The site on this RNA-binding S4 domain-containing protein from Hyphomicrobiales posed a mixed chemical problem. Positively charged arginines, which need water or polar partners, lay near hydrophobic strand residues and a C-terminal tail with exposed backbone groups. An antibody Fv had to accommodate all three.

Target sequence: MAAARPEEASPDRARLDVWLWRARVVKTRALAARLAESGHVRVNGRRTTAPGRGVRTGDVLTIALESTVRVLRVADLGARRGPPSEARGLFVELGAAAPLN

Starting Fv: VH: QVQLVQSGAEVKKPGESLKISCKGSGYSSTSKYVGWVRQKPGKGLEWVGIIDTDESKTRYSPSFQGLVTFSADKSSSTAYLQWSSLQASDTAIYYCARLSDSYLSSGLGVWGQGTTVTVSS VL: QSVLTQPPSASGTPGQRVTISCSGGSSNIGLAGVNWYQQLPATAPKLLIYNDDERPSGVSDRFSGSKSGTSASLAISGLQSVDEADYFCAAFDVSLNAYLFGGGTKLTVL

This is the structural model for those sequences.
């Protein structure tokens, strides 16, 4: 799809919406796309609205969710949406932002 | 149209308790985040914290942790800020405000008129 | 001293463009959106800009926001006497787990 940039998925990149779904940040691929489209995800501090934006290991994502803000460093792109233990291996949580008490 | 109406001005002595209110209208449905902001006389804005009024979950600024308590009553669409023991340094205007959307890091889009709290002996 | 640093004052003449800076850090402005508030004398604050550069409905397009790295700027074009107010930047800080306000800038229209 020529109109879709940033970069298409490749061995060293995954789509933002796919990665958010693999990492279990959201429950479905559709919710991941909507989260990205809404402008509530930043990649290395820059807001994006493109669900297909390429992300790489080392990128820092700031994700504004309904009840919290998460800051995740991408540690692995993953190959699938696996169980929670596999999903936790896809990132390092950098922020101290805790859920509301 | 969303509005926030706060309770009236308070004159208190040190050591007294106080509970002030912030009543919303036009949002009796699911909208839920109310933030509290302090402004001391002649000073800037300070974030006190935020409450999820549906679940009564809270987050306080580190500067206010242990000093104030938030609560909410869903049936009346009212959020509360309270002190168990006021100090003179609590003298300020206290605003409630609502997130511009449902995300915690969003701006405070709707503000109450403020409640002036004066604590003096 | 506020974590988000603003000049304490700014001024301009009617019709000018004025900018107000906000300097923060990698755990706040560098990662999160910047909001701007206007506080007219003796009134509650009003949201002018959110998410770095977006305007709420009803806010004049004379107000604009921008961000570079860990710094943000509010610009007011076509300055009017009714713009005389205090202006505050704000951002969430993920390390402090807290919403931060800048110290505020008093804008005088000359």
């Amino acid at each position: 799809m020529a109109a879709a940039r940033p970069e298409e998925a490749s061995p060293d990149r995954a789509r933002l919406d796919v990665w958010l779904w693999r990492a279990r940040v959201v429950k479905t691929r559709a919710l991941a796309a909507r989260l990205a489209e809404s402008g509530h995800v930043r990649v290395n501090g820059r807001r994006t609205t493109a669900p297909g934006r390429g992300v790489r290991t080392g990128d820092v994502l700031t994700i504004a969710l309904e009840s919290t803000v998460r800051v995740l460093r991408v540690a692995d792109l993953g190959a699938r949406r696996g169980p929670p233990s596999e999903a936790r291996g896809l990132f390092v949580e950098l922020g101290a932002a805790a859920p509301l008490n | 149209q969303v509005q926030l109406v706060q309770s009236g001005a308070e004159v208190k002595k040190p050591g007294e308790s106080l509970k002030i209110s912030c009543k919303g209208s036009g949002y009796s449905s699911t909208s839920k985040y109310v933030g509290w902001v302090r402004q001391k006389p002649g000073k800037g804005l300070e974030w006190v914290g935020i409450i999820d009024t549906d679940e009564s979950k809270t987050r306080y600024s580190p500067s206010f942790q242990g000093l104030v308590t938030f609560s909410a009553d869903k049936s009346s669409s009212t959020a509360y800020l309270q002190w168990s023991s006021l100090q003179a340094s609590d003298t300020a205007i206290y605003y409630c405000a609502r997130l511009s959307d449902s995300y915690l890091s969003s701006g405070l889009g709707v503000w109450g008129q403020g409640t002036t709290v004066t604590v003096s002996s | 001293q506020s974590v988000l640093t603003q000049p304490p004052s700014a001024s301009g003449t009617p019709g000018q463009r004025v900018t107000i800076s906000c300097s923060g850090g990698s755990s706040n402005i560098g990662l999160a959106g910047v909001n701007w508030y206007q506080q007219l004398p003796a009134t509650a604050p009003k949201l002018l800009i959110y998410n770095d550069d977006e305007r709420p409905s009803g806010v004049s397009d004379r107000f604009s926001g921008s961000k570079s790295g860990t710094s943000a700027s509010l610009a007011i074009s076509g300055l009017q006497s009714v713009d005389e107010a205090d202006y505050f930047c704000a951002a969430f800080d993920v390390s402090l787990n807290a919403y931060l306000f800048g110290g505020g800038t008093k804008l005088t229209v000359l």

All structures and outcomes here came from computational prediction, and real binding may differ. Numbering runs sequentially along each chain, without an antibody scheme. Binder residues are marked heavy or light, and unmarked residues belong to the target. Each trial was compared with the reference, the best design up to that point.

Trial 1 combined light L31Q and G33R. Light Leu31 had packed against Val71 and hydrogen-bonded to Thr62 through its backbone, while light Gly33 grazed Arg42. The variant ranked far worse, with no reliable binding pose. A polar amide beside valine and an added positive charge beside arginine were both plausible causes.

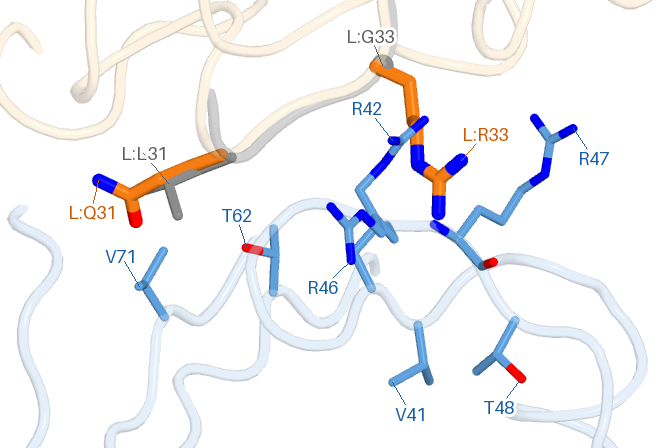
Light L31Q and G33R overlaid on the reference pose near Arg42, Thr62 and Val71, with old side chains gray, new ones orange and target residues blue. Dashes in these pictures mark polar contacts in a single prediction; the discussion ignores those that don't recur across predictions.

Trial 2 paired heavy Y103K with heavy S105E in CDR-H3. The tyrosine had rested on His40, Leu65 and Glu66, and the serine had brushed Ala64. Predicted binding was about unchanged, and the reference was kept. The lysine packed against His40, Ala64 and Leu65, and the glutamate against Ala64, while light Asn51 lost its hydrogen bond to Arg42. The lysine's aliphatic stem may have stood in for the ring.

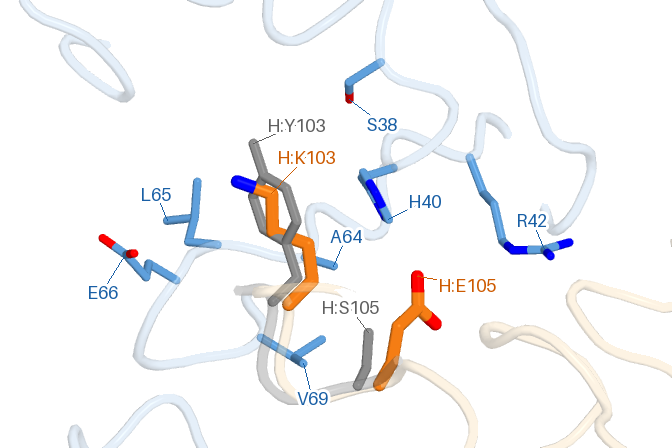
Heavy Y103K and S105E beside His40, Ala64, Leu65 and Glu66.

Trial 3 introduced heavy D52N and L104N. Heavy Asp52 had only skimmed Leu100, and heavy Leu104 had lain loosely along Leu65 to Thr68. The pair came out behind in the prediction, and its placement was uncertain. Losing hydrophobic surface at heavy 104 may have mattered, but such faint contacts explained little.

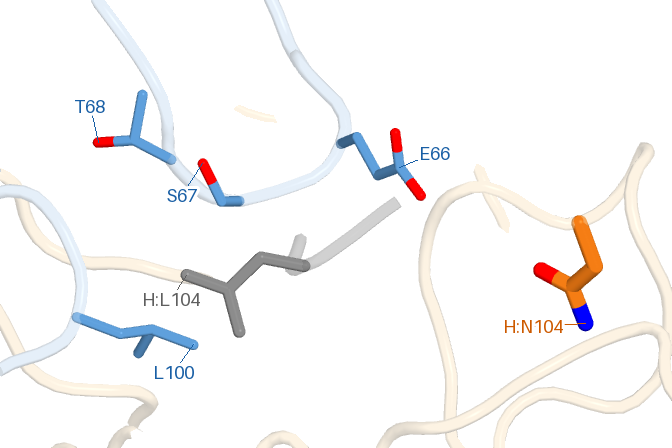
Heavy L104N overlaid on the reference pose near Glu66, Ser67, Thr68 and Leu100.

Trial 4 tested light A32S, at an alanine just within reach of Arg42. The swap was predicted to be tolerated, without displacing the reference. Serine touched Arg42 just as faintly, so its hydroxyl apparently added little. Elsewhere, light Lys67 gained a hydrogen bond to the Gly45 backbone, while heavy Tyr33 left Glu66 and light Asn97 left Ala96.

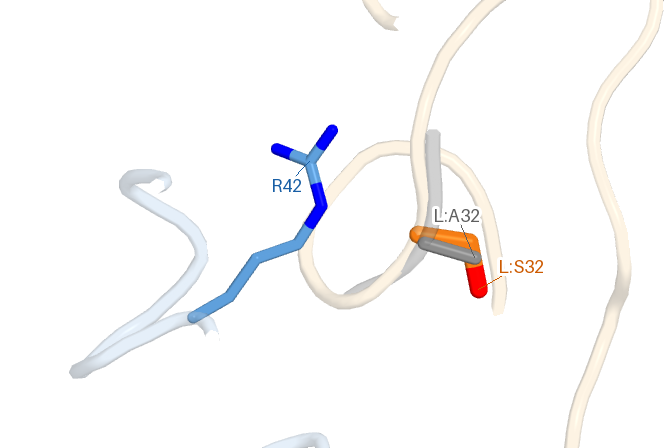
Light A32S next to Arg42.

In trial 5, heavy S102E replaced a serine at the edge of Glu66, and light F92I replaced a ring packed against Val69. Predicted binding was weaker, and no dependable pose emerged. The new glutamate may have repelled Glu66, or the smaller isoleucine may have covered Val69 less well.

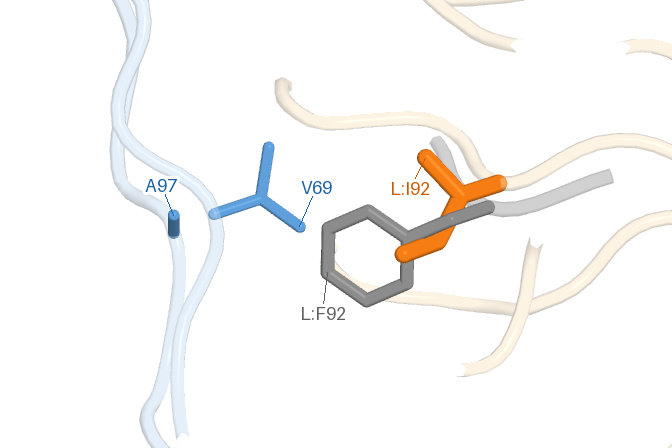
Light F92I near Val69 and Ala97.

Trial 6 joined heavy S105R to light N51M. The serine had grazed Ala64, whereas the asparagine hydrogen-bonded to Arg42 and both packed against Arg47 and bonded to it through backbone. The variant ranked worse and could not be placed with confidence. Adding positive charge and removing a polar side chain probably suited this arginine-rich surface poorly.

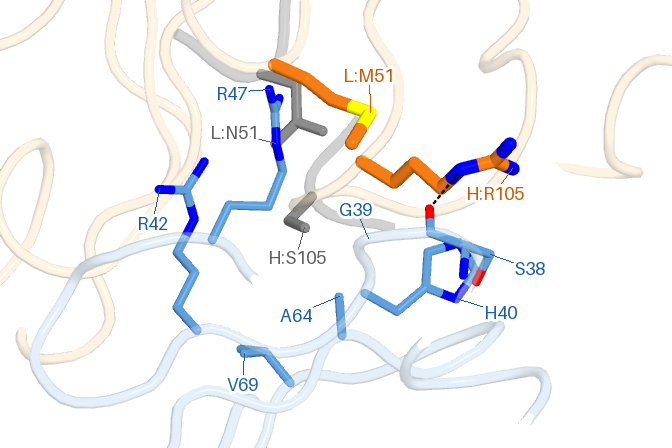
Light N51M and heavy S105R near His40, Arg42, Arg47 and Ala64.

Trial 7 made the light swaps N51L and V94T. Light Asn51 had contacted Arg42 and Arg47, and light Val94 had packed against Val71 and Gly95 while pairing backbones with Ala96. Together the swaps were predicted to destabilize the complex, leaving the pose unresolved. Leucine, like methionine before it, put a nonpolar group between arginines, and threonine brought a hydroxyl to a hydrophobic contact. Either could have been responsible.

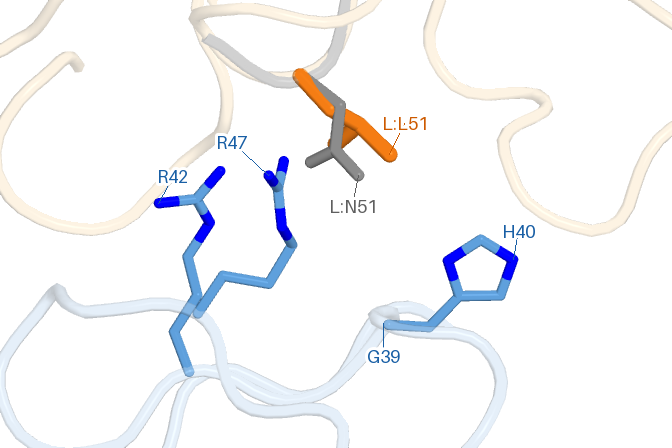
Light N51L overlaid on the reference pose near His40, Arg42 and Arg47.

Trial 8 combined heavy Y103D, at the ring lying on His40, Leu65 and Glu66, with light L31W, at the leucine against Thr62 and Val71. Predicted binding was much weaker, with no trustworthy pose. Aspartate offered little packing surface and a like charge near Glu66, while tryptophan may have been too large for the strand face.

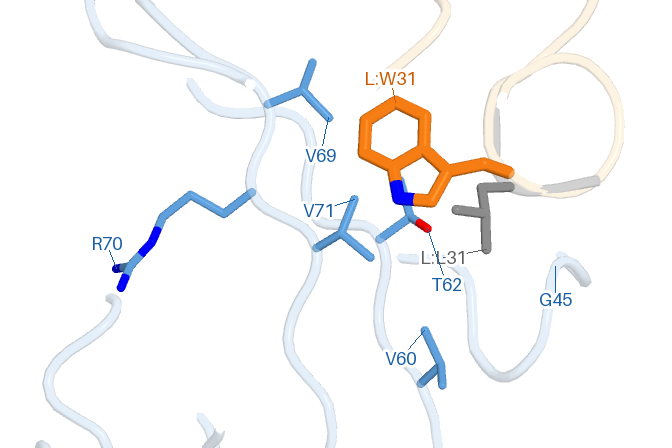
Light L31W overlaid on the reference pose near Val60, Thr62, Val69 and Val71.

Trial 9 changed one residue, heavy K57Y, where lysine had lain against Leu100 and Asn101. The swap was predicted to be severely damaging, and the complex had no well-defined arrangement. A rigid ring may have fitted the tail less well than a flexible chain, or the positive charge may have been useful near the target's C-terminus.

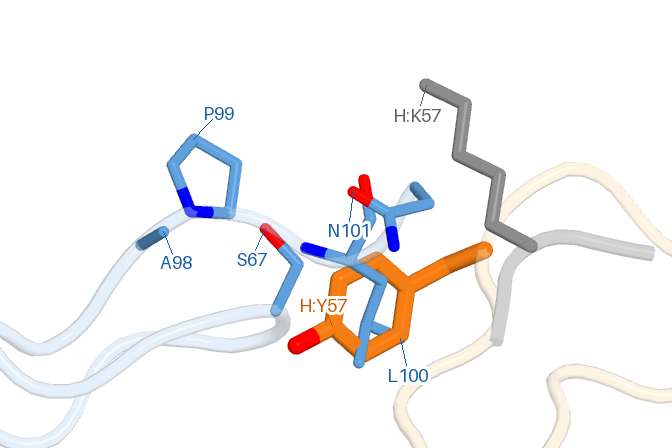
Heavy K57Y overlaid on the reference pose near Pro99, Leu100 and Asn101.

Trial 10 paired heavy Y103R with light D53G, replacing the tyrosine on His40, Leu65 and Glu66 and an aspartate salt-bridged to Arg47. The variant came out behind in the prediction, without a reliable pose. Since the variant with lysine at heavy 103 had held level, the lost salt bridge was the simpler explanation, though arginine's bulkier tip could not be excluded.

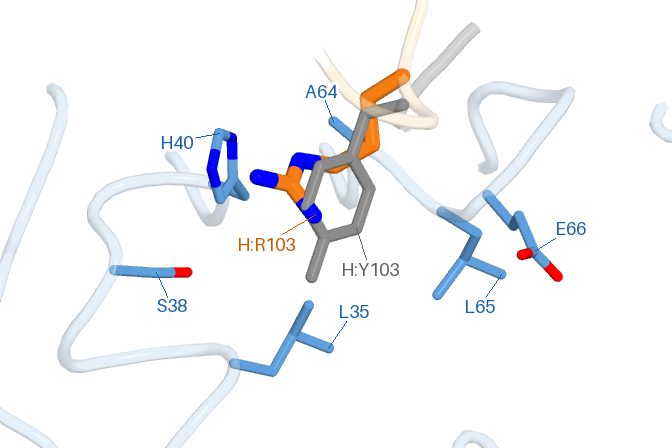
Heavy Y103R near His40, Ala64, Leu65 and Glu66.

Trial 11 introduced heavy S100T and Y103H. The serine had made no steady target contact, and the tyrosine had packed against His40, Leu65 and Glu66. The variant ranked better, and both swaps entered the reference. Histidine kept those contacts and added Ala64, while threonine stayed clear of the target. Heavy Asp101 gained a hydrogen bond to His40, and light Lys67 one to the Gly45 backbone. Heavy Tyr33 left Glu66, and light Asn51 lost its hydrogen bonds to Arg42 and Arg47, which were evidently dispensable. The smaller ring may have let CDR-H3 settle closer, although threonine could also have shaped the loop.

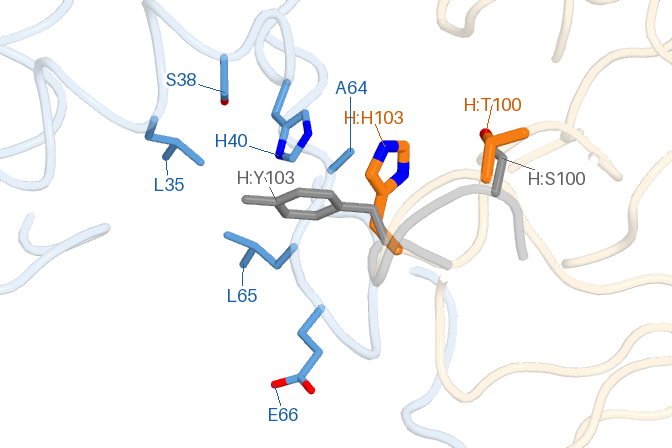
Heavy Y103H and S100T with His40, Ala64, Leu65 and Glu66.

Trial 12 combined heavy L104F and light L31I. In the new reference, heavy Leu104 had packed against Ser67 and Leu100, and light Leu31 had contacted Thr62 and Val71. Predicted binding was much stronger, and both swaps were carried forward. Phenylalanine retained leucine's partners and also reached Thr68, Val69 and Ala97, while isoleucine preserved the contacts at its position. Heavy His103 left His40 and hydrogen-bonded to the Thr68 backbone. Heavy Lys32 lost a salt bridge to Glu66, and heavy Tyr33 a hydrogen bond to that residue's backbone. Fuller packing between strand and tail probably outweighed these losses, but neither swap was tested alone.

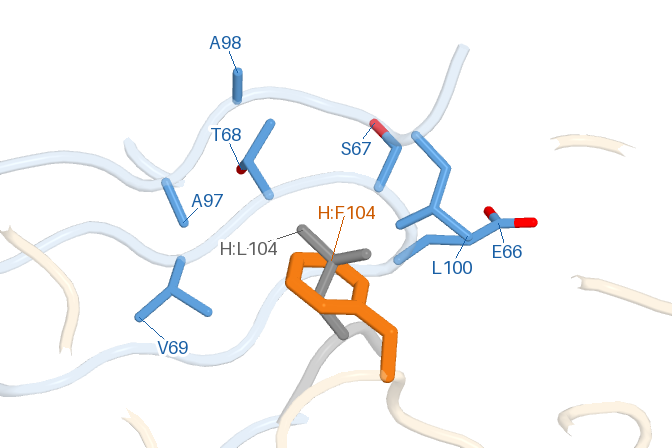
Heavy L104F among Ser67, Thr68, Val69, Ala97 and Leu100.

Trial 13 made the swaps heavy T58N and light D52S. The threonine had paired backbones with Asn101, and the aspartate had formed a salt bridge with Arg42. The combination was predicted to destabilize the complex markedly, and its pose was uncertain. Asparagine could in principle keep a backbone bond, whereas serine could not supply the charge, making the lost salt bridge the likelier cause.

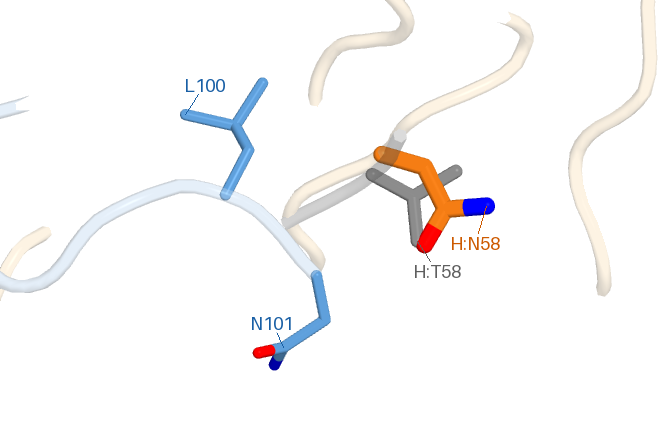
Heavy T58N overlaid on the reference pose near Leu100 and Asn101.

Trial 14 paired heavy I50D, at an isoleucine skimming Leu100, with heavy D101Y, at the aspartate hydrogen-bonded to His40. The variant ranked far worse and had no convincing pose. Burying a charge beside Leu100 could have been costly, as could trading the small partner of His40 for a bulky ring.

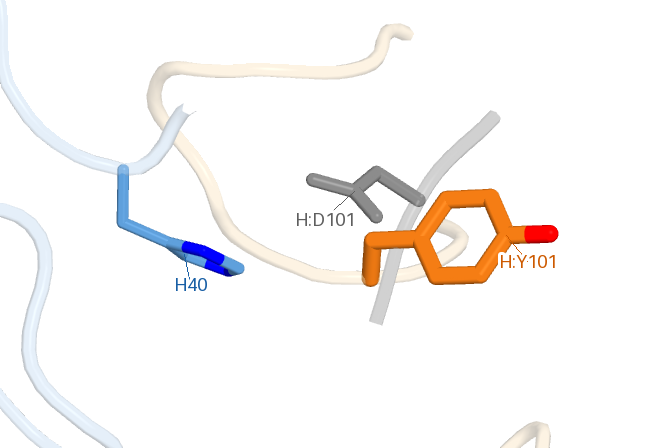
Heavy D101Y next to His40.

Trial 15 tested light G30Y, where glycine had made glancing contact with Asn44 and Gly45. The swap was predicted to be neutral and was not retained. Tyrosine packed against Asn44, but covering a polar loop residue at the rim apparently offered little.

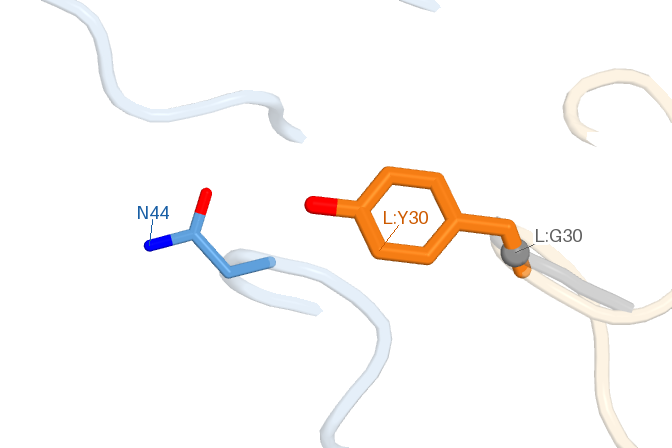
Light G30Y beside Asn44.

Trial 16 tested light A32M, again at the alanine that grazed Arg42. The swap was predicted to be advantageous and joined the reference. Methionine lightly touched Arg42, Thr62 and Val69, while light Val94 lost contact with Gly95. The long, flexible side chain may have filled space that alanine and serine could not reach, though these slight contacts only partly explained the gain.

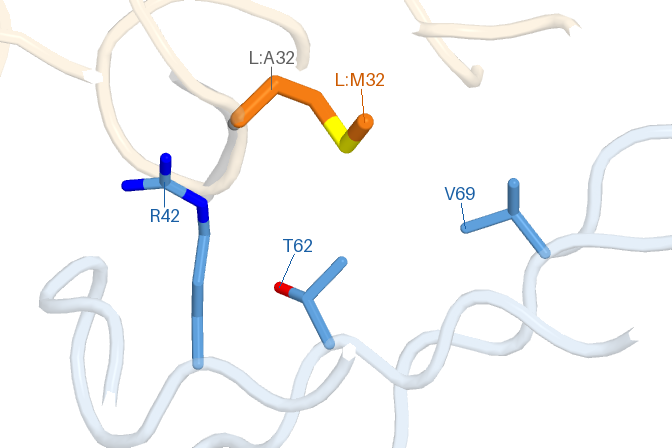
Light A32M near Arg42, Thr62 and Val69.

The best design carried heavy S100T, Y103H and L104F with light L31I and A32M. It ranked far better than the start, and its interface was predicted with confidence.

Final Fv: VH: QVQLVQSGAEVKKPGESLKISCKGSGYSSTSKYVGWVRQKPGKGLEWVGIIDTDESKTRYSPSFQGLVTFSADKSSSTAYLQWSSLQASDTAIYYCARLTDSHFSSGLGVWGQGTTVTVSS VL: QSVLTQPPSASGTPGQRVTISCSGGSSNIGIMGVNWYQQLPATAPKLLIYNDDERPSGVSDRFSGSKSGTSASLAISGLQSVDEADYFCAAFDVSLNAYLFGGGTKLTVL

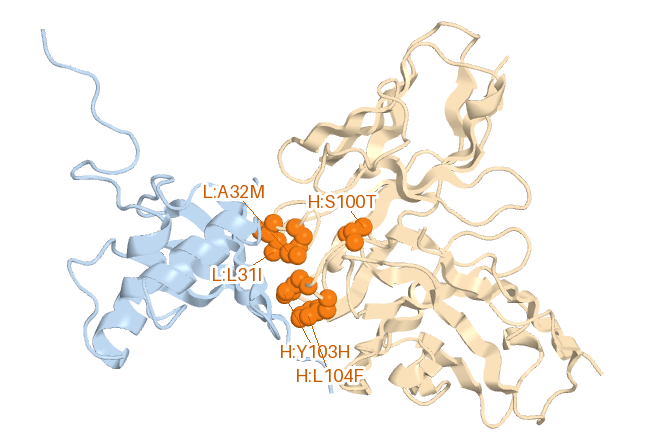
The final complex, with the target pale blue, the binder pale orange and side chains that differ from the start as orange spheres.

Overall, the predictions favored hydrophobic packing on the strands and tail, bordered by acidic residues facing the arginines. Packing came from phenylalanine at heavy 104 between Val69 and Leu100, aliphatic residues at light 31 and 94 against Val71, light Phe92 on Ala97, and methionine at light 32. Light Asp52, Asp53 and Glu54 paired with Arg42, Arg46 and Arg47, respectively. A compact polar ring at heavy 103 bonded to the Leu65 and Thr68 backbones, and heavy Asp101 to His40. Along the tail, heavy Tyr33, Ile50, Lys57 and Arg59 surrounded Leu100, with backbone hydrogen bonds from heavy Thr58 to Asn101 and bonds from heavy Arg59 to the Ala98 and Pro99 backbones.

The predictions argued most directly against tyrosine at heavy 57. Less certainly, because those swaps came in pairs, they disfavored removing acids or adding positive charge near the arginines, nonpolar residues at light 51, acids near Glu66, and polar or oversized side chains on the hydrophobic contacts.